The binder covers a patch of the bacterial addiction module toxin RelE where aromatic rings lie among lysines and arginines, across helices, a strand and loops.

Target sequence: MTGEFTIEYVELPNGRTPAREFVDSLDDKAAARIDAFIDRLRIYGNRMQGKFVKKLTEDIFELRVKQFDRVFRVLFFYQPGMLVVITSGFQKKTEQTPPGEITRAEQLRKLWVKYRNRYTGSQKERESILKELDL

Starting design, a helical minibinder of 90 residues: SPEEEELLIEFVAQDVLDYMGVPEFEKQYERLKREGLDPENEDVVVEYILNAIRKWVREEHGDEVNEEQVEKVVARVEDDYRDYVKPLLQ

Structure prediction before any mutation:
Amino acid sequence: MTGEFTIEYVELPNGRTPAREFVDSLDDKAAARIDAFIDRLRIYGNRMQGKFVKKLTEDIFELRVKQFDRVFRVLFFYQPGMLVVITSGFQKKTEQTPPGEITRAEQLRKLWVKYRNRYTGSQKERESILKELDL
Amino acid sequence: SPEEEELLIEFVAQDVLDYMGVPEFEKQYERLKREGLDPENEDVVVEYILNAIRKWVREEHGDEVNEEQVEKVVARVEDDYRDYVKPLLQ
């Protein structure tokens, strides 16, 4: 994939993928539109900043997607080597991103940085991780 | 390139959704009624809204998009408005 970003989704030790679960919870049209925007993020990465992508914190960015009067946000962070890692998604009811969603995206980022979606520990260790994330 | 065109179409489509939200839709719907068009016919209402969108896109993005691309933008958002209109007419 020369010149394109790699898209990865944060996975939990129990196999759940928060962002994928969010998108899958939506109607087909909204899900398809969000997936198309994520694919553009794969192609353009940080060049999408401004209209489609906003920086929320030092590390967390949001991808903004509209389906008529509904507004969806997909949270993600960058890694070296042209990598985008998607943490979570939600439907926004106000203009400001809820602080709880930012906190959760930061928790998922730290999880990914530590484990890189590779959970090789015991079942007890995996359960401890999930308990710490309050899932 | 096809990828650059897709980004342009989606950029303009998202602008359309900001422009033709509920307040602007309601203005257009009232105009439709004053013009004597059938406000209970889904296709009539949707076509009226899409024509308003075409005019707006030409005015706001005419130096960025050609007529073929205007139609691609309209096609991209048509279902957003049809899905909104359909339950209003029950």

All structures and outcomes here come from computation, with nothing measured by experiment. Each variant mutates the binder, beginning from the running best, which at first is the starting design.

## Positions 79 and 84

In the binder's fourth helix, Asp79 forms a salt bridge with target Lys29, and Tyr84 rests against target Phe68. Would tyrosine in place of Asp79 and leucine in place of Tyr84 hurt the grip?

Yes, predicted binding weakens greatly, and no reliable bound arrangement emerges. Losing either the charge pair or the aromatic contact could be responsible.

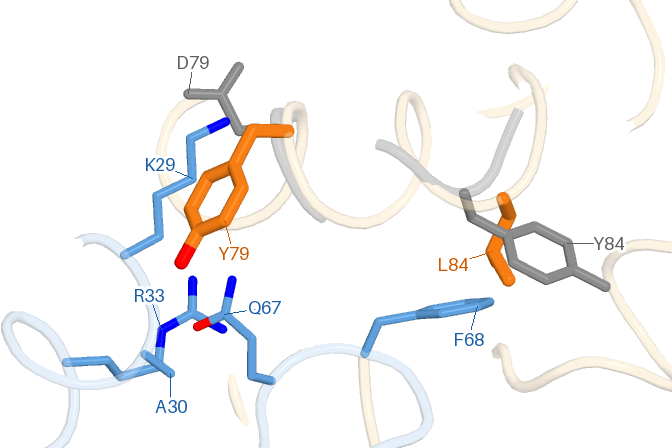
Tyrosine in place of Asp79 and leucine in place of Tyr84, overlaid on the earlier pose, with old side chains gray, new ones orange, and target residues including Lys29 and Phe68 blue. Throughout, dashed lines are the polar contacts of just the one model drawn; the text goes by what most predictions agree on, which may be fewer bonds.

## Positions 17 and 83

Leu17, in the first helix, touches target Lys66, while Asp83, in the fourth, pairs with target Lys29. How does binding shift with glutamate in place of Leu17 and serine in place of Asp83?

It shifts downward in the prediction. The binder's placement becomes uncertain, so contacts cannot explain why.

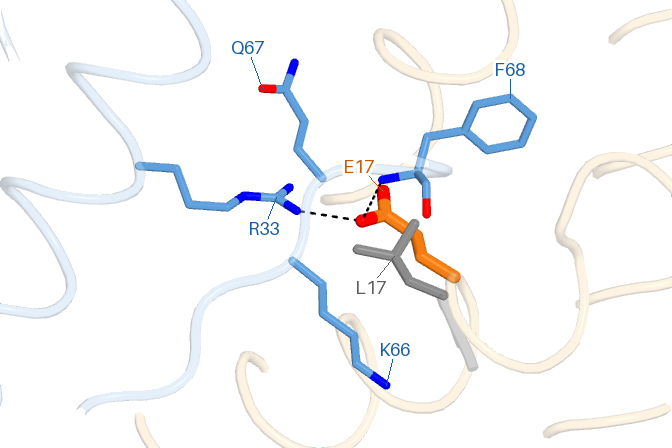
Glutamate in place of Leu17, near target Lys66 and Phe68.

## Position 80

Asp80, in the fourth helix, forms a salt bridge with target Arg33, touches target Phe68 and hydrogen-bonds to its backbone. Is phenylalanine in place of Asp80 likely to make the binder stickier?

No, it is predicted to be far less sticky, with no dependable pose. A plausible reason is that phenylalanine can supply neither polar interaction.

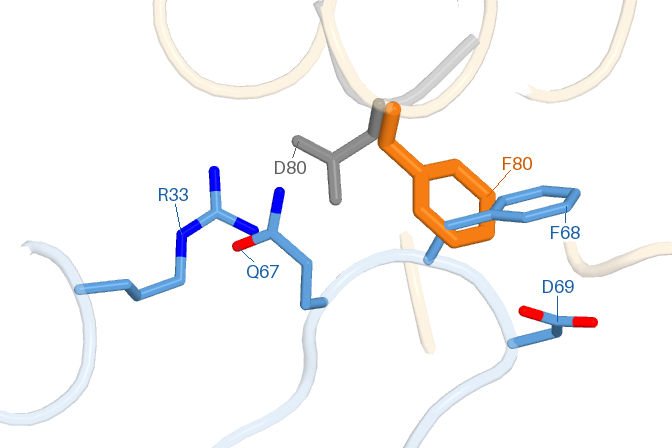
Phenylalanine in place of Asp80, overlaid on the earlier pose beside target Arg33 and Phe68.

## Positions 7 and 84

Leu7, in the first helix, lies against target Tyr44 and Phe52, and Tyr84 against target Phe68. Could alanine in place of Leu7 and valine in place of Tyr84 tighten the hold?

No, the modelled hold is much looser and the pose unresolved. Both side chains shrink, probably covering the target's rings less well.

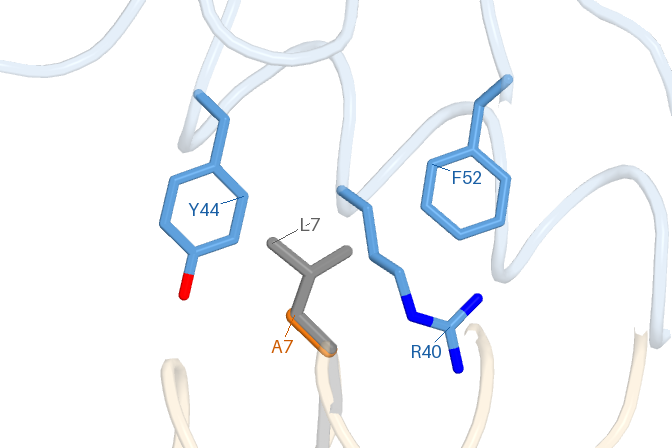
Alanine in place of Leu7, overlaid on the earlier pose beside target Tyr44 and Phe52.

## Position 10

Glu10, in the first helix, touches target Phe37 and forms a salt bridge with target Arg40. Does methionine in place of Glu10 make a weaker binder?

It makes a stronger one by prediction, and becomes the running best. Met10 contacts target Phe37, Arg40 and now Phe52, suggesting that a flexible nonpolar chain suits this aromatic patch better than a charge. Elsewhere, binder Glu3 trades a backbone hydrogen bond to target Tyr44 for a salt bridge with target Arg47.

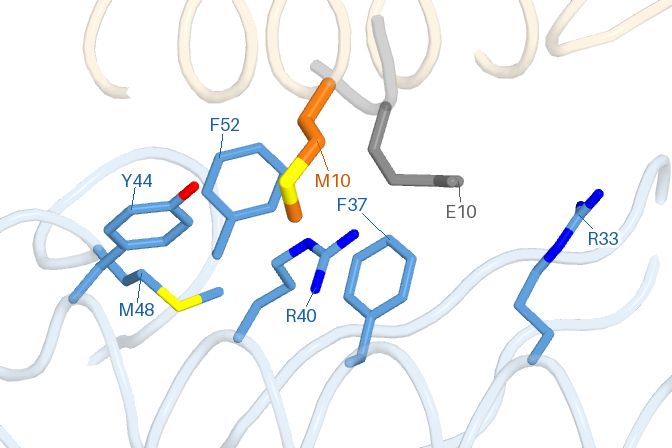
Methionine in place of Glu10, among target Phe37, Arg40 and Phe52.

## Position 14

One turn along, Gln14 meets target Phe37, Phe52 and Lys66. Does the variant with isoleucine in place of Gln14 bind more tightly than the running best?

No, less tightly, as computed. Of those partners Ile14 keeps only Phe37, perhaps because its shorter, branched chain lacks glutamine's reach.

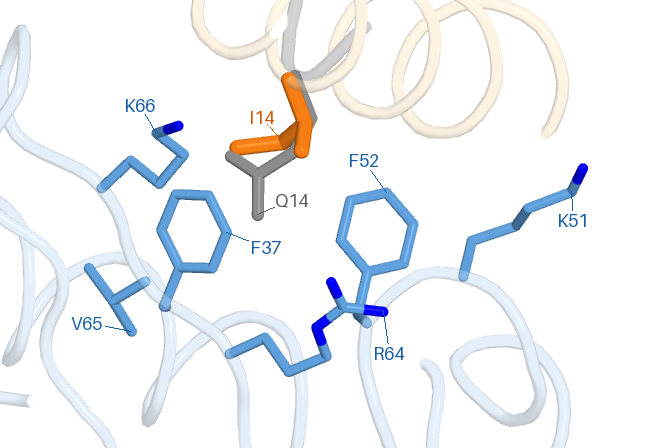
Isoleucine in place of Gln14, with target Phe37, Phe52 and Lys66.

## Positions 7 and 80

Leu7 now touches target Tyr44 and Arg47, while Asp80 holds target Arg33 and Phe68. Would isoleucine in place of Leu7 and asparagine in place of Asp80 hurt the grip?

Yes, expected binding falls sharply, leaving no trustworthy pose. Asparagine removes the charge facing target Arg33, although isoleucine's different branching may also matter.

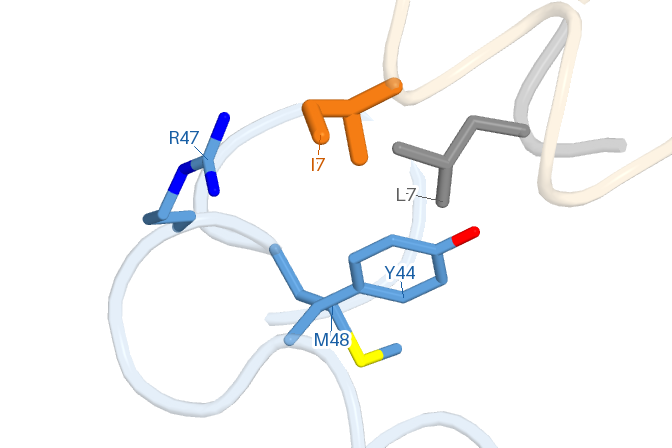
Isoleucine in place of Leu7, near target Tyr44 and Arg47.

## Positions 3 and 76

Early in the first helix, Glu3 touches target Tyr44 and pairs with target Arg47; Arg76, in the fourth, only grazes target Arg33. How does binding shift with phenylalanine in place of Glu3 and alanine in place of Arg76?

Predicted binding shifts upward, and both mutations are carried forward. Phe3 keeps the ring contact without the salt bridge, Ala76 remains peripheral, and binder Glu6 gains a hydrogen bond to target Tyr44. Aromatic packing or less positive charge near a positive surface could explain the gain.

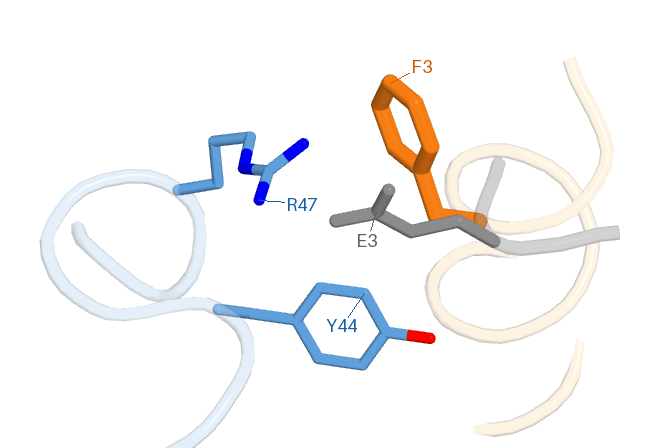
Phenylalanine in place of Glu3, beside target Tyr44 and Arg47.

## Position 11

Phe11, in the first helix, leans on target Lys51. Is glycine in place of Phe11 likely to make the binder stickier?

No, predicted binding is about unchanged, and the running best stays. Gly11 hardly reaches target Lys51 and Phe52, but binder Asp15 gains a salt bridge with that lysine, which may compensate.

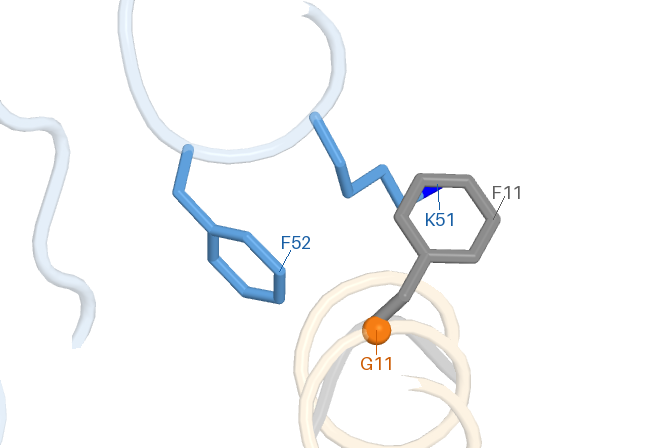
Glycine in place of Phe11, with target Lys51 and Phe52.

## Position 81

Tyr81, in the fourth helix, sits against target Phe68. Could serine in place of Tyr81 give a tighter hold?

No, the computed hold is far looser, and the binder cannot be placed with confidence. Serine is probably too small to help enclose the target's ring.

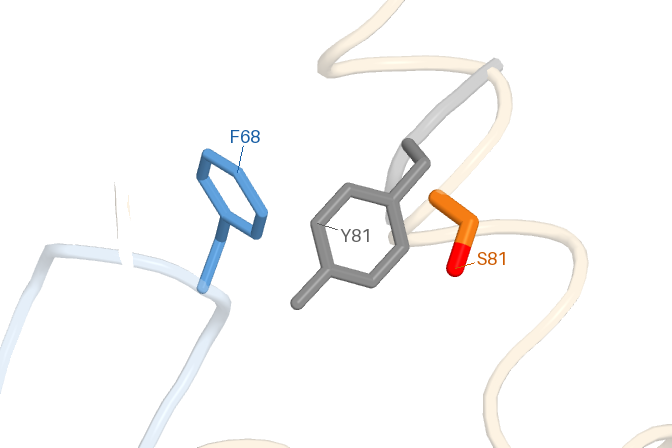
Serine in place of Tyr81, near target Phe68.

## Position 83

Asp83 makes a salt bridge with target Lys29. Does glutamate in place of Asp83 weaken the binder?

No, the two are predicted to be roughly equivalent, and aspartate stays. Glu83 touches the lysine without the salt bridge, suggesting that this pairing contributes little.

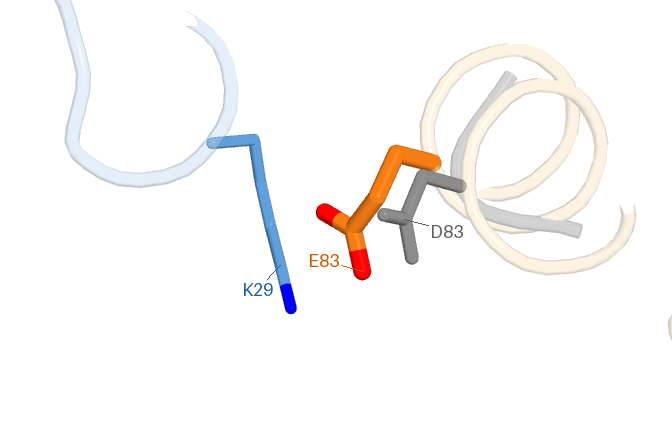
Glutamate in place of Asp83, beside target Lys29.

## Positions 14 and 80

Gln14 touches target Phe37, Phe52 and Lys66, here hydrogen-bonding to the lysine's backbone; Asp80 engages target Arg33 and Phe68. With phenylalanine in place of Gln14 and glutamate in place of Asp80, is binding tighter than in the running best?

No, it is modelled as far weaker. Phe14 spreads onto target Lys51, Arg64 and Val65 but loses the hydrogen bond. Glu80 keeps both polar links, yet rests against target Gln67 instead of Phe68. Exact fit seems to matter more than broad contact.

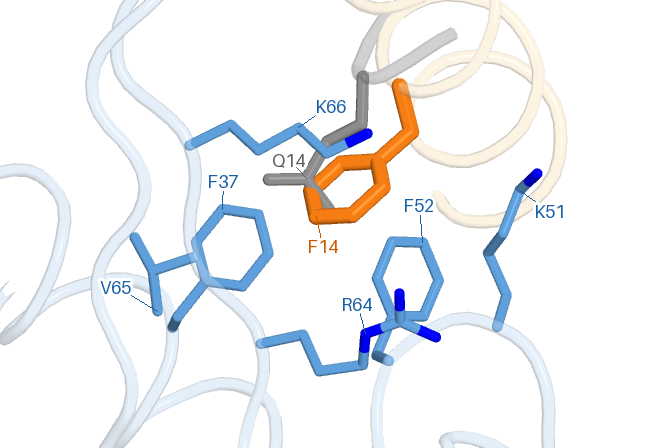
Phenylalanine in place of Gln14, among target Phe37, Lys51, Arg64 and Lys66.

## Positions 14 and 18

Gln14 bonds to the backbone of target Lys66, while Asp18, a turn later, pairs with its charge. Would valine in place of Gln14 and isoleucine in place of Asp18 hurt the grip?

Yes, severely in the prediction, with no credible pose remaining. Neither new side chain can form those polar links, which may explain the loss.

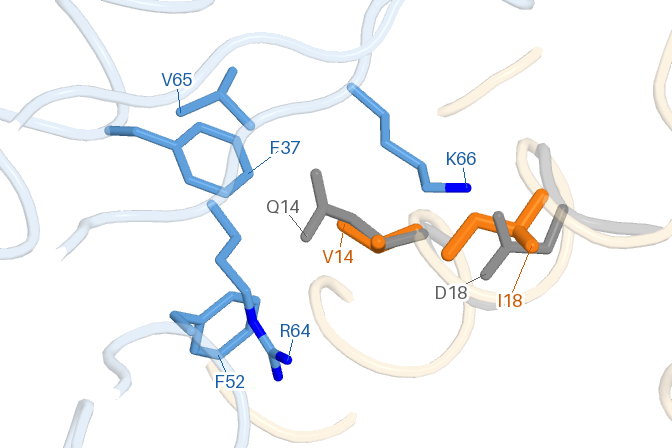
Valine in place of Gln14 and isoleucine in place of Asp18, overlaid on the earlier pose near target Phe37 and Lys66.

## Positions 10 and 84

Met10 lies against target Phe37, Arg40 and Phe52, and Tyr84 against target Phe68. How does binding shift with valine in place of Met10 and threonine in place of Tyr84?

Computed binding drops steeply. Both keep their partners, but binder Glu6 loses its packing against target Arg40, as does binder Asp80 against target Phe68. The smaller side chains may fill the interface less snugly.

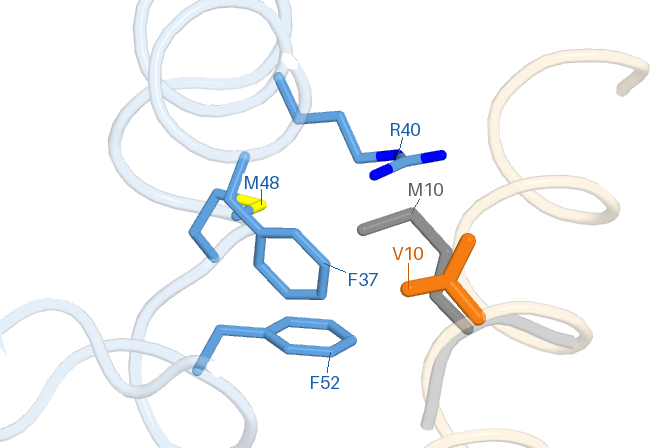
Valine in place of Met10, with target Phe37, Arg40 and Phe52.

## Position 14 again

Gln14 offers its amide to the backbone of target Lys66 and touches target Phe37 and Phe52. Is glutamate in place of Gln14 likely to be stickier?

No, it is expected to be less sticky. Glu14 gains a salt bridge with target Lys66 but loses the backbone bond and target Phe37, while binder Leu17 and Asp18 stop packing against the lysine. Charge apparently cannot replace glutamine's fit.

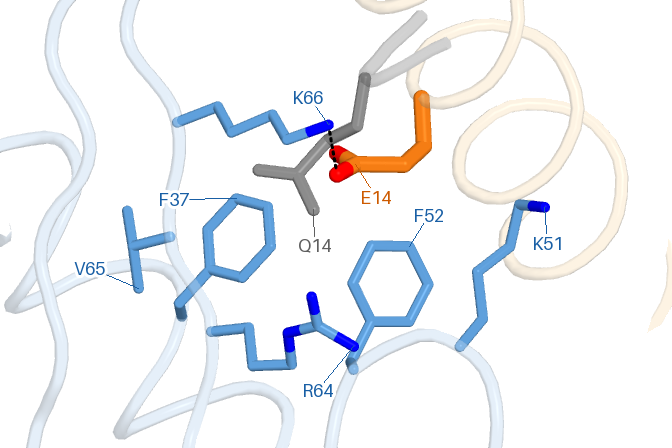
Glutamate in place of Gln14, near target Phe37, Lys51 and Lys66.

## Positions 10 and 17

Met10 meets target Phe37, Arg40 and Phe52, and Leu17 flanks target Lys66. Could isoleucine in place of Met10 and proline in place of Leu17 tighten the hold?

No, the predicted hold is much looser. Ile10 keeps the same partners, but Pro17 switches to target Phe68, which binder Val22 no longer touches. Proline may distort the first helix, though its effect is not isolated.

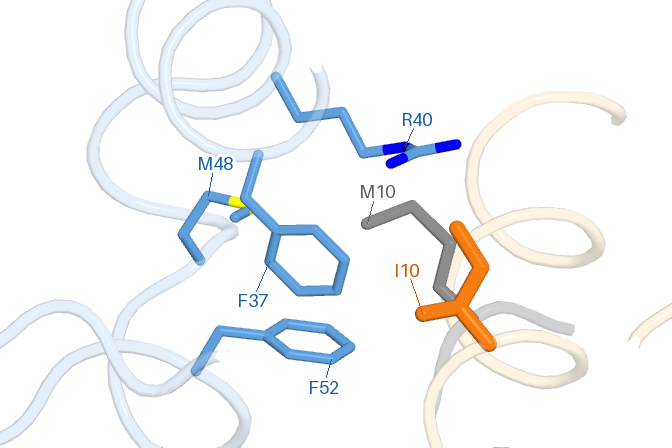
Isoleucine in place of Met10, among target Phe37, Arg40 and Phe52.

## Positions 3 and 11

Phe3 touches target Tyr44, and Phe11 touches target Lys51. Do glutamine in place of Phe3 and tryptophan in place of Phe11 make a weaker binder?

No, a stronger one as modelled, and both join the running best. Gln3 still meets target Tyr44, while Trp11 spans target Lys51 and Phe52. The larger ring may help, but either mutation could deserve the credit.

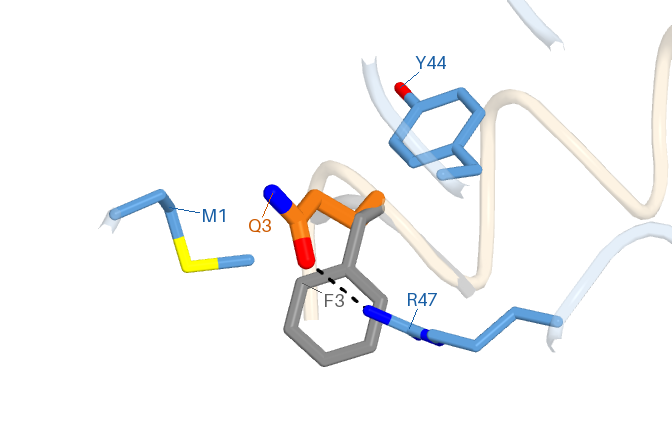
Glutamine in place of Phe3, beside target Tyr44 and Arg47.

## Positions 80 and 84

Asp80 pairs with target Arg33 and, like Tyr84, touches target Phe68. With asparagine in place of Asp80 and phenylalanine in place of Tyr84, does the variant bind more tightly than the running best?

No, far less tightly by prediction, with no settled pose. The missing charge is again a suspect, although tyrosine's hydroxyl is lost too.

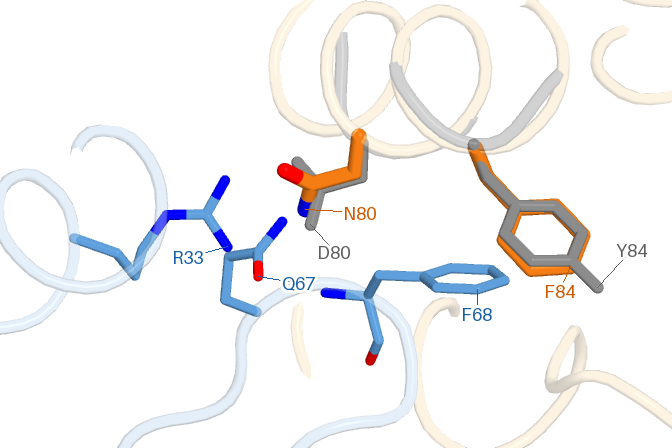
Asparagine in place of Asp80 and phenylalanine in place of Tyr84, overlaid on the earlier pose near target Arg33 and Phe68.

## What the target wants

The best design carries Gln3, Met10, Trp11 and Ala76, and is predicted to bind far better than the start.

Its sequence: SPQEEELLIMWVAQDVLDYMGVPEFEKQYERLKREGLDPENEDVVVEYILNAIRKWVREEHGDEVNEEQVEKVVAAVEDDYRDYVKPLLQ

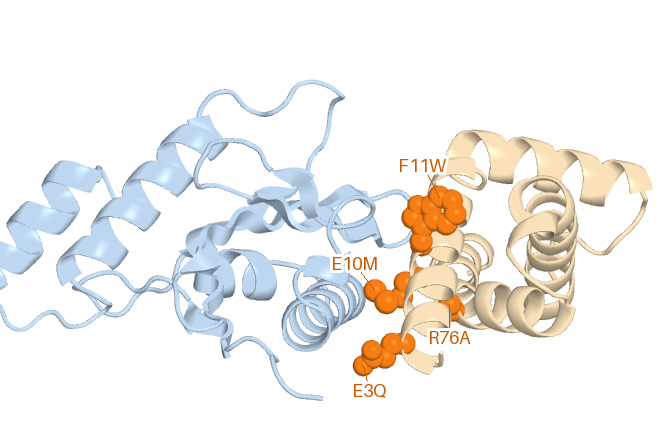
The whole final complex, with the target pale blue, the binder pale orange and side chains that differ from the start as orange spheres.

Along the binder's first helix, the predictions favor flexible, nonpolar Met10 against target Phe37 and Phe52, and the neutral amide of Gln14 at the backbone of target Lys66. Leu7, Leu17 and Asp18 appear worth keeping, though each is changed only alongside another mutation. Positions 3 and 11 are more tolerant.

In the fourth helix, they favor short, acidic Asp80 between target Arg33 and the Phe68 backbone, with aromatic Tyr81, and probably Tyr84, around the target's ring. Alanine suffices at binder position 76, and either acid serves at 83.

They disfavor replacing Asp80 or Gln14, even with close relatives, shrinking the binder's tyrosines around target Phe68, and probably putting proline in the first helix.